Designing a nanobody against a teleost G protein alpha 15 subunit

The target is guanine nucleotide binding protein (G protein), alpha 15 (Gq class), tandem duplicate 3, from Teleostei.

Target sequence: MTESAIIIFWPSIFSSGTGESGKTTFIRQMRIIHGRGFSEEERRTFAKCIFQNIVTAMKAMTGAMTTLRIPYHNPENEMYATWLRDVNTVQVSQLERGYVDGIRRLWADSGIRACYSRRCEYQLLDSTEYYMSNLDRISAPDYIPTEQDVLRVRFPTTGIHDYSFTINKI

Starting nanobody, numbered sequentially along the chain: QVQLVESGGGLVQVGGSLRLSCVVSGSSFVLAEVGWYRQAPGKRREMVADIWGLDTAEYAGSVKGRFTISRDNAKKTSYLQMNNVKPEDTGVYYCRLKHNGEYWGQGTQVTVSS

Co-folded model of the target and the binder:
């Protein structure tokens, strides 16, 4: 009888805001290929990080609107962007209805979309368009992360520090 | 420091109307979920109405068609318009804000008399 390999997921530490090394992403891909993916219970443990990635991504774009001097198409969206920057990302455990509505509105703003097209000029999670395009599914009350949702997760800090899901992700 | 201050409670006759206000300070307001909850003596606190996002509102079944929640983002104020009140609407009405946590006001008493 062949035992399944246990791969311990260890986020790496990187300065300057990319959040996650290619090694960590590779380890998650190898788990999917060799272990036939993550169980439903394992995938559920990623939900909080996915939500925090979404908030982080929109905060990065609203910040870049300021530094690149890109105006919002709808001026009201500046108020929503300012409010979102006040959200404490590390405390986010679910996508509250107000966050979802604000993020959807901002993602639909043509100024934000222009800012996204210039993403090479600032730091933005490479999972941004994927998560924003799936916002309605991810924000559903009965949401269970898919394997693709899990593969796309990026951690803002990396290292051997314990997130509650670190062992279960392997 | 986040503060929620309710006002507008009091005595109202059956079939009458009352408007409650909740002024929020010390927090962002425009995308926050703001709600009204009520508690009668000996009962659990129950949701009455919530408003969030682009003024999307949700109501308890017992108040649909009689109560209206609204807000004024410039004043950081939520309103609960209570029309055609019934004796079962009597209780302490609490304002709730969800943004970087959950915050409650101290409540305002509404008493419906015949």
């Amino acid at each position: 009888m062949t035992e399944s390999a246990i791969i311990i997921f260890w986020p790496s530490i990187f300065s300057s805001g990319t959040g996650e090394s290619g090694k960590t992403t590779f380890i998650r891909q190898m788990r999917i290929i060799h272990g036939r993916g993550f169980s439903e219970e394992e995938r559920r443990t990623f939900a909080k990080c996915i939500f925090q990635n979404i908030v982080t991504a929109m905060k990065a774009m609203t910040g870049a609107m300021t530094t690149l001097r890109i105006p919002y198409h709808n001026p009201e969206n500046e108020m929503y962007a300012t409010w979102l920057r006040d959200v404490n990302t590390v405390q986010v455990s679910q996508l509250e209805r107000g966050y979802v509505d604000g993020i959807r509105r901002l993602w639909a703003d043509s100024g934000i979309r222009a800012c996204y097209s210039r993403r090479c000029e600032y730091q933005l999670l490479d999972s941004t368009e994927y998560y924003m395009s799936n916002l309605d599914r991810i924000s559903a009350p009965d949401y269970i992360p898919t394997e693709q949702d899990v593969l796309r997760v990026r951690f803002p800090t990396t290292g051997i520090h314990d997130y509650s899901f670190t062992i279960n992700k392997i | 420091q986040v503060q929620l201050v309710e006002s507008g409670g009091g005595l109202v006759q059956v079939g009458g109307s009352l408007r409650l206000s909740c002024v929020v300070s010390g927090s962002s307001f425009v995308l926050a979920e703001v709600g009204w909850y009520r508690q009668a003596p000996g009962k659990r606190r129950e949701m009455v109405a919530d408003i969030w996002g682009l003024d999307t509102a949700e109501y308890a079944g017992s108040v649909k068609g009689r109560f209206t929640i609204s807000r004024d983002n410039a004043k950081k104020t939520s309103y609960l318009q209570m029309n055609n009140v019934k004796p079962e609407d009597t209780g302490v009405y609490y304002c709730r804000l969800k943004h970087n946590g959950e915050y409650w006001g101290q409540g305002t008493q509404v008493t419906v008399s015949s």

Every structure and binding outcome here is a prediction from a modelled interface, not a measurement.

1. S28I is predicted to bind about as well as the parent sequence (the best design so far), which stays. The binder's Ser28, in CDR1, lies against target Trp83 and hydrogen-bonds to target Asp86. Isoleucine loses that bond but packs against both residues, and binder His99 also settles against Asp86. The added packing plausibly offsets the lost bond.

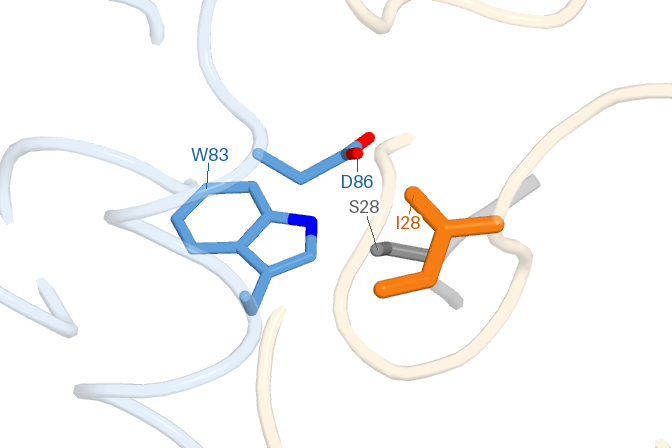
S28I beside target Trp83 and Asp86, with the old side chain gray, the new one orange and target residues blue. Throughout, dashed lines are the polar contacts of just the one model drawn; the text counts only contacts that most of the models share.

2. L31W + D50E is predicted to destabilize the complex greatly and is discarded. Binder Leu31 in CDR1 rests on target Tyr80, Trp83 and Gly102, while binder Asp50 in CDR2 forms a salt bridge with target Arg97. The candidate has no reliable pose. Tryptophan may be too bulky, or the longer glutamate may misplace its charge.

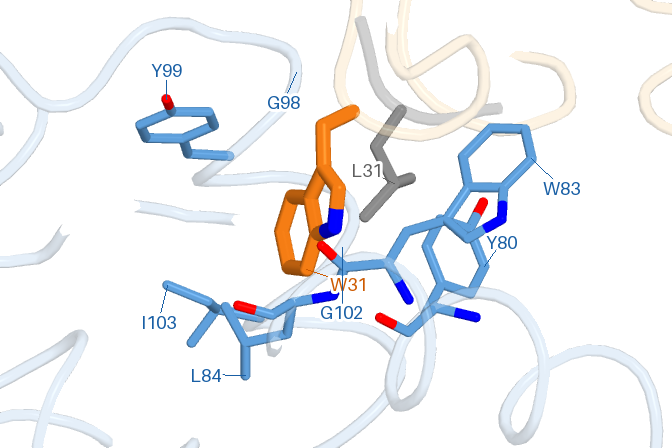
L31W among target residues including Tyr80, Trp83 and Gly102.

3. A32L falls far short of the parent sequence in the prediction and is dropped. Binder Ala32 in CDR1 only grazes target Trp83. No dependable pose emerges with leucine, but this lone substitution suggests that there is little room here, either against the target or within the loop.

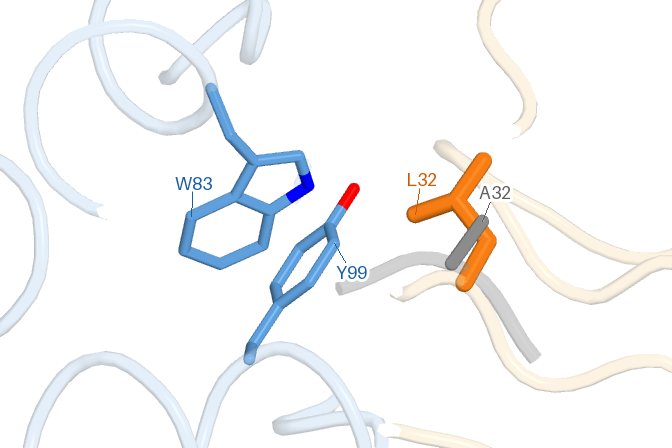
A32L near target Trp83 and Tyr99.

4. K98R + H99M is predicted to bind more loosely, so the parent sequence stands. In the binder's CDR3, Lys98 lies against target Glu96, and His99 hydrogen-bonds to target Trp83 and Asp86 while packing on Trp83 and Val87. The new arrangement is uncertain. Methionine cannot reproduce the histidine's polar bonds, though the larger arginine could also be responsible.

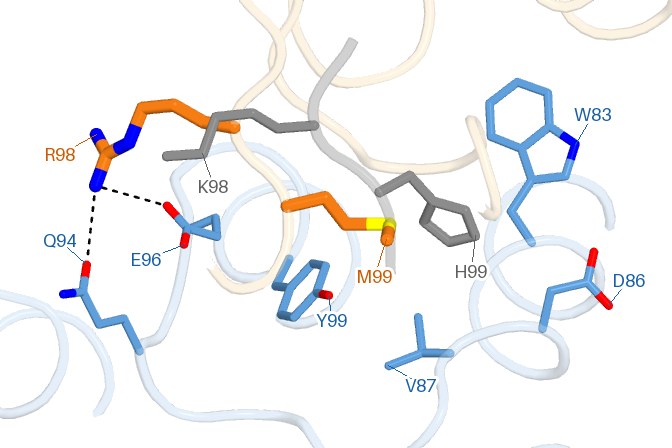
K98R + H99M with target residues including Trp83, Asp86, Val87 and Glu96.

5. L54I + E58M is expected to weaken the complex and is set aside. In CDR2, binder Leu54 contacts target Tyr80 and Arg105, and binder Glu58 pairs with target Arg97. The model cannot place this candidate confidently. Methionine removes a favorable charge and isoleucine branches closer to the backbone, so either might carry the cost.

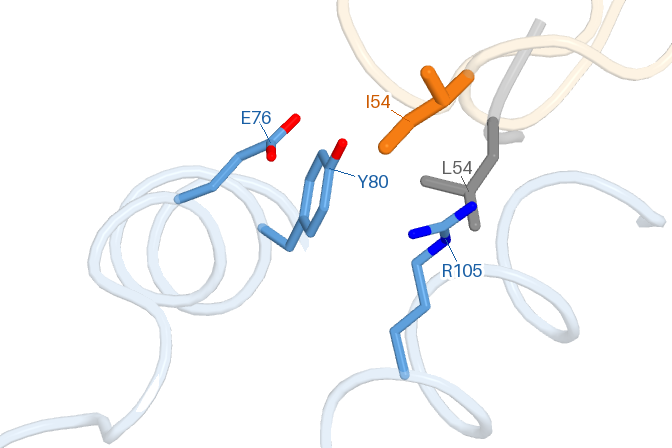
L54I beside target Glu76, Tyr80 and Arg105.

6. S28D + N100S underperforms the parent sequence by a wide predicted margin and is not kept. Binder Ser28 bonds to target Asp86. Binder Asn100 in CDR3 hydrogen-bonds to the backbone of target Asp86 and Asn88 and packs against Val87 and Asn88. Serine may be too short to reach that backbone, but with an unresolved pose and aspartate added at 28, the cause stays open.

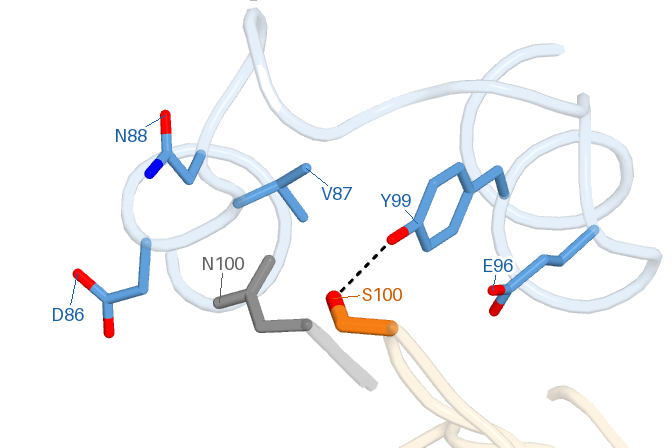
N100S near target Asp86, Val87 and Asn88.

7. L31I + N100Y is modelled as a looser binder and is also left behind. Isoleucine reshapes the side chain facing target Tyr80 and Trp83, and tyrosine replaces the compact amide that bonds to the target backbone at Asp86 and Asn88. No trustworthy pose is found. A need for asparagine at 100 would fit this candidate and the previous one, although neither isolates it.

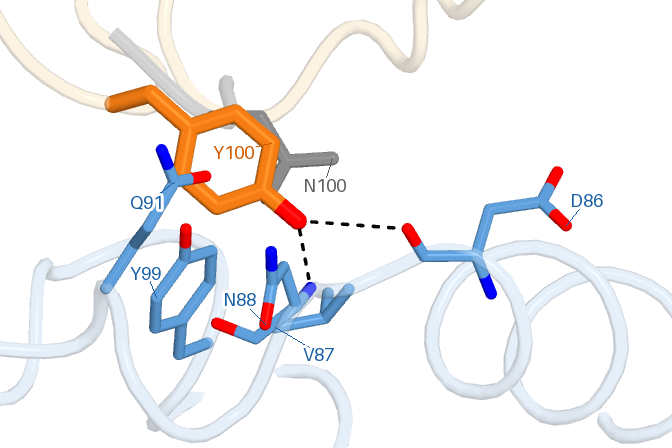
N100Y near target Asp86, Val87, Asn88 and Gln91.

8. L31F + T56R leaves the predicted stability about unchanged, and the parent sequence is retained. Binder Phe31 keeps leucine's contacts with target Tyr80 and Trp83, trading Gly102 for Met79. In CDR2, binder Thr56 scarcely reaches target Asp101, whereas Arg56 forms a salt bridge with it but approaches target Arg104 and Arg105. Binder Asp55 also pairs with Arg105. Attraction and repulsion may roughly cancel.

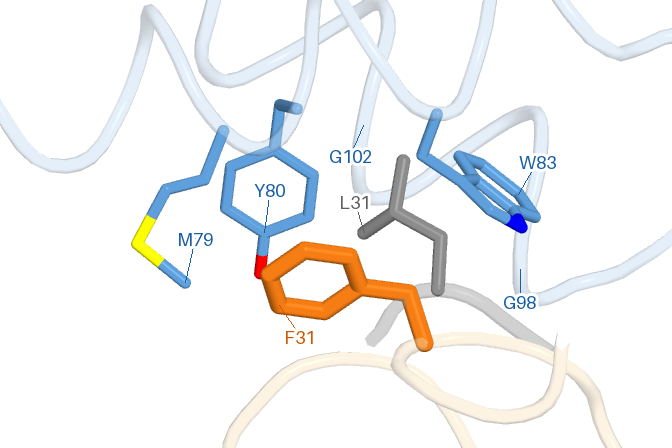
L31F against target residues including Met79, Tyr80 and Trp83.

9. V30G is predicted to outperform the parent sequence and replaces it. Binder Val30 in CDR1 packs against target Tyr80 and Trp83, while glycine only brushes Trp83. The pose shifts: binder Trp52 gains contact with target Asp101, and binder Leu54 with target Glu76. Binder Ser28 now bonds to the backbone of target Asp86, binder His99 loses its bond to Asp86, and binder Leu31 leaves Tyr80. A smaller, more flexible residue probably lets the loops seat better.

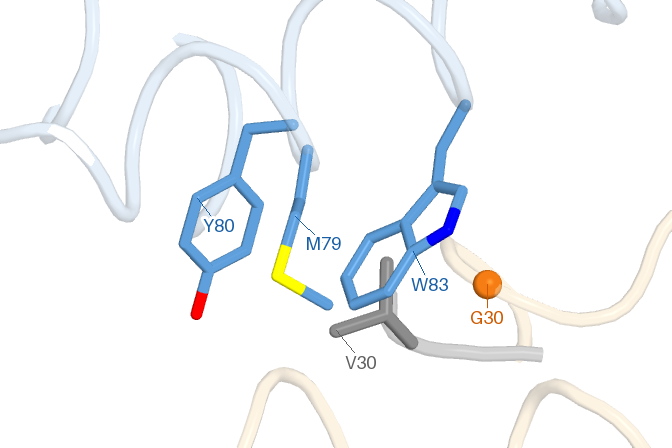
V30G beside target Met79, Tyr80 and Trp83.

10. W52R + G101K is expected to bind much more loosely than the new parent sequence and is rejected. Binder Trp52 in CDR2 lies against target Arg97 and Asp101, and binder Gly101 in CDR3 makes a backbone hydrogen bond to target Glu96. The candidate's placement is unreliable. Arginine would put positive charge beside Arg97 in place of a broad ring, and lysine may restrict a backbone shape that glycine allows.

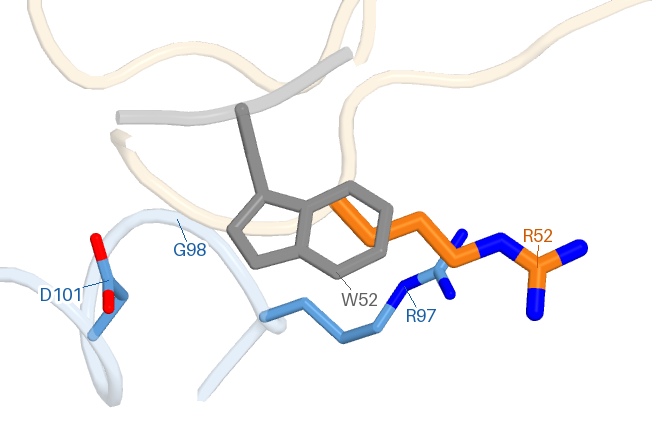
W52R, laid onto the earlier design's pose, with target Arg97, Gly98 and Asp101.

11. G30V + E33R strongly destabilizes the modelled complex and is not carried forward. Valine undoes the favorable substitution at 30. Binder Glu33 in CDR1 forms a salt bridge with target Arg97, so arginine there could turn attraction into repulsion. With no convincing pose, the share of each is unknown.

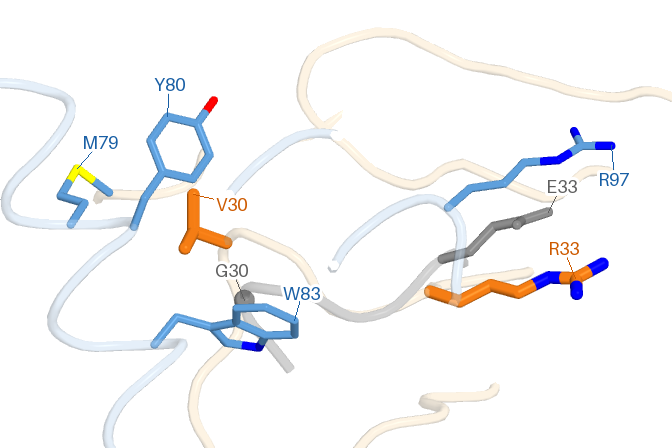
G30V + E33R with target Met79, Tyr80, Trp83 and Arg97.

12. E33N trails the parent sequence in the prediction, so Glu33 stays. Binder Asn33 exchanges the salt bridge to target Arg97 for a hydrogen bond to the backbone of target Gly98. Binder Ser28, Leu31 and His99 gain some packing, but Ser28 loses its bond to the target Asp86 backbone, and binder Asn100 loses bonds to target Glu96 and Tyr99. The cost may lie in these wider changes as much as in the missing charge.

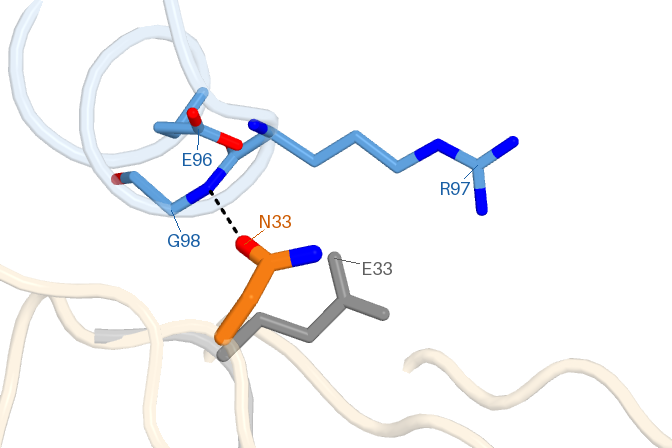
E33N near target Glu96, Arg97 and Gly98.

13. L31G + L54H is predicted to bind more tightly and becomes the parent sequence. Binder Leu31, by now against target Trp83, Leu84 and Tyr99, gives way to a glycine that only skims the surface. Binder Leu54 packs on target Glu76, Met79, Tyr80 and Trp83; histidine instead hydrogen-bonds to Glu76 and contacts Arg105, keeping the backbone bond to Tyr80. As the pose shifts, binder Ala32 meets Trp83 and binder Ser28 regains its bond to the target Asp86 side chain, while binder Trp52 leaves target Asp101. Less bulk in CDR1 and a polar partner for Glu76 may both help, but neither is tested alone.

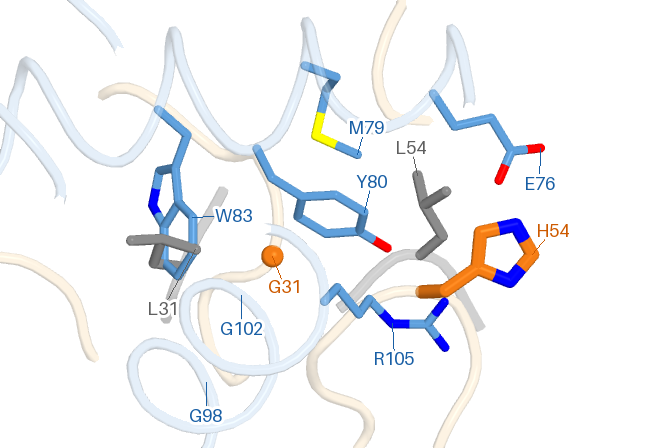
L31G + L54H with target residues including Glu76, Tyr80, Trp83 and Arg105.

14. E33L + H54N is expected to weaken the complex severely and is discarded. Leucine at binder position 33 cannot pair with target Arg97 or offer a side-chain hydrogen bond. Asparagine at 54 may not reach target Glu76 as histidine does. The pose is too uncertain to distinguish these explanations.

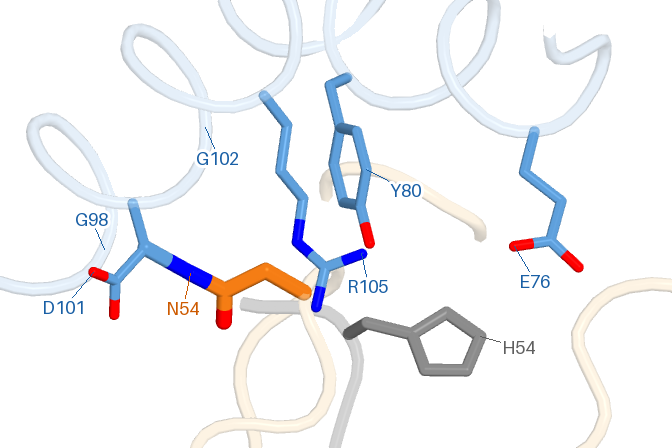
H54N near target residues including Glu76, Tyr80 and Arg105.

15. S28E + E33T outperforms the parent sequence in the prediction and is adopted. Binder Glu28 loses serine's hydrogen bond to target Asp86 and packs against Trp83 and Asp86. Binder Thr33 gives up the salt bridge to target Arg97 and hydrogen-bonds to target Glu96. Binder His99 gains packing on target Asp86 and Tyr99, framework Asn73 meets target Met79, and binder His54 leaves target Arg105. The bridge from 33 thus appears dispensable in this setting. Neither substitution can be credited alone, and the contacts do not explain why glutamate is tolerated beside an aspartate.

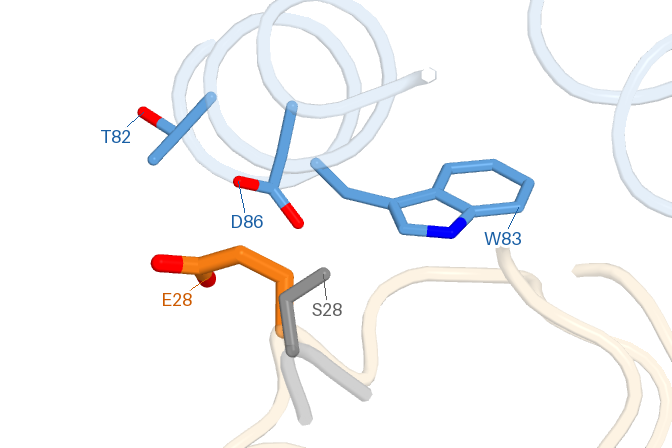
S28E beside target Thr82, Trp83 and Asp86.

The best design carries S28E + V30G + L31G + E33T + L54H. It has a confidently modelled interface and is predicted to bind far better than the starting nanobody.

Final sequence: QVQLVESGGGLVQVGGSLRLSCVVSGSEFGGATVGWYRQAPGKRREMVADIWGHDTAEYAGSVKGRFTISRDNAKKTSYLQMNNVKPEDTGVYYCRLKHNGEYWGQGTQVTVSS

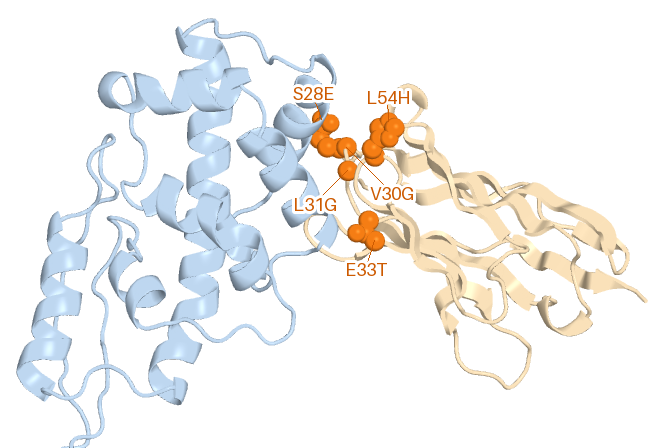
The whole final complex, with the target pale blue, the binder pale orange and side chains that differ from the start as orange spheres.

Against the target helix bearing Tyr80 and Trp83, the predictions favor a compact CDR1: glycine at binder positions 30 and 31, with alanine at 32. Only the gain at 30 is isolated. Binder position 28 accepts side chains that pack along target Trp83 and Asp86, and histidine at 54 offers a hydrogen bond to target Glu76.

Around target Arg97, the favored design keeps the binder's acidic Asp50 and Glu58 and aromatic Trp52. Position 33 can hold glutamate for Arg97 or, alongside Glu28, threonine for target Glu96. In CDR3, binder Lys98 rests on target Glu96, while binder His99 and Asn100 supply hydrogen bonds and packing across target Trp83, Asp86, Val87, Asn88 and Tyr99.

The predictions argue most directly against leucine at binder position 32, asparagine at 33 and valine at 30. Less certainly, since these come from paired substitutions, they also discourage tryptophan at 31, new positive charges facing target Arg97, and replacing binder His99 or Asn100.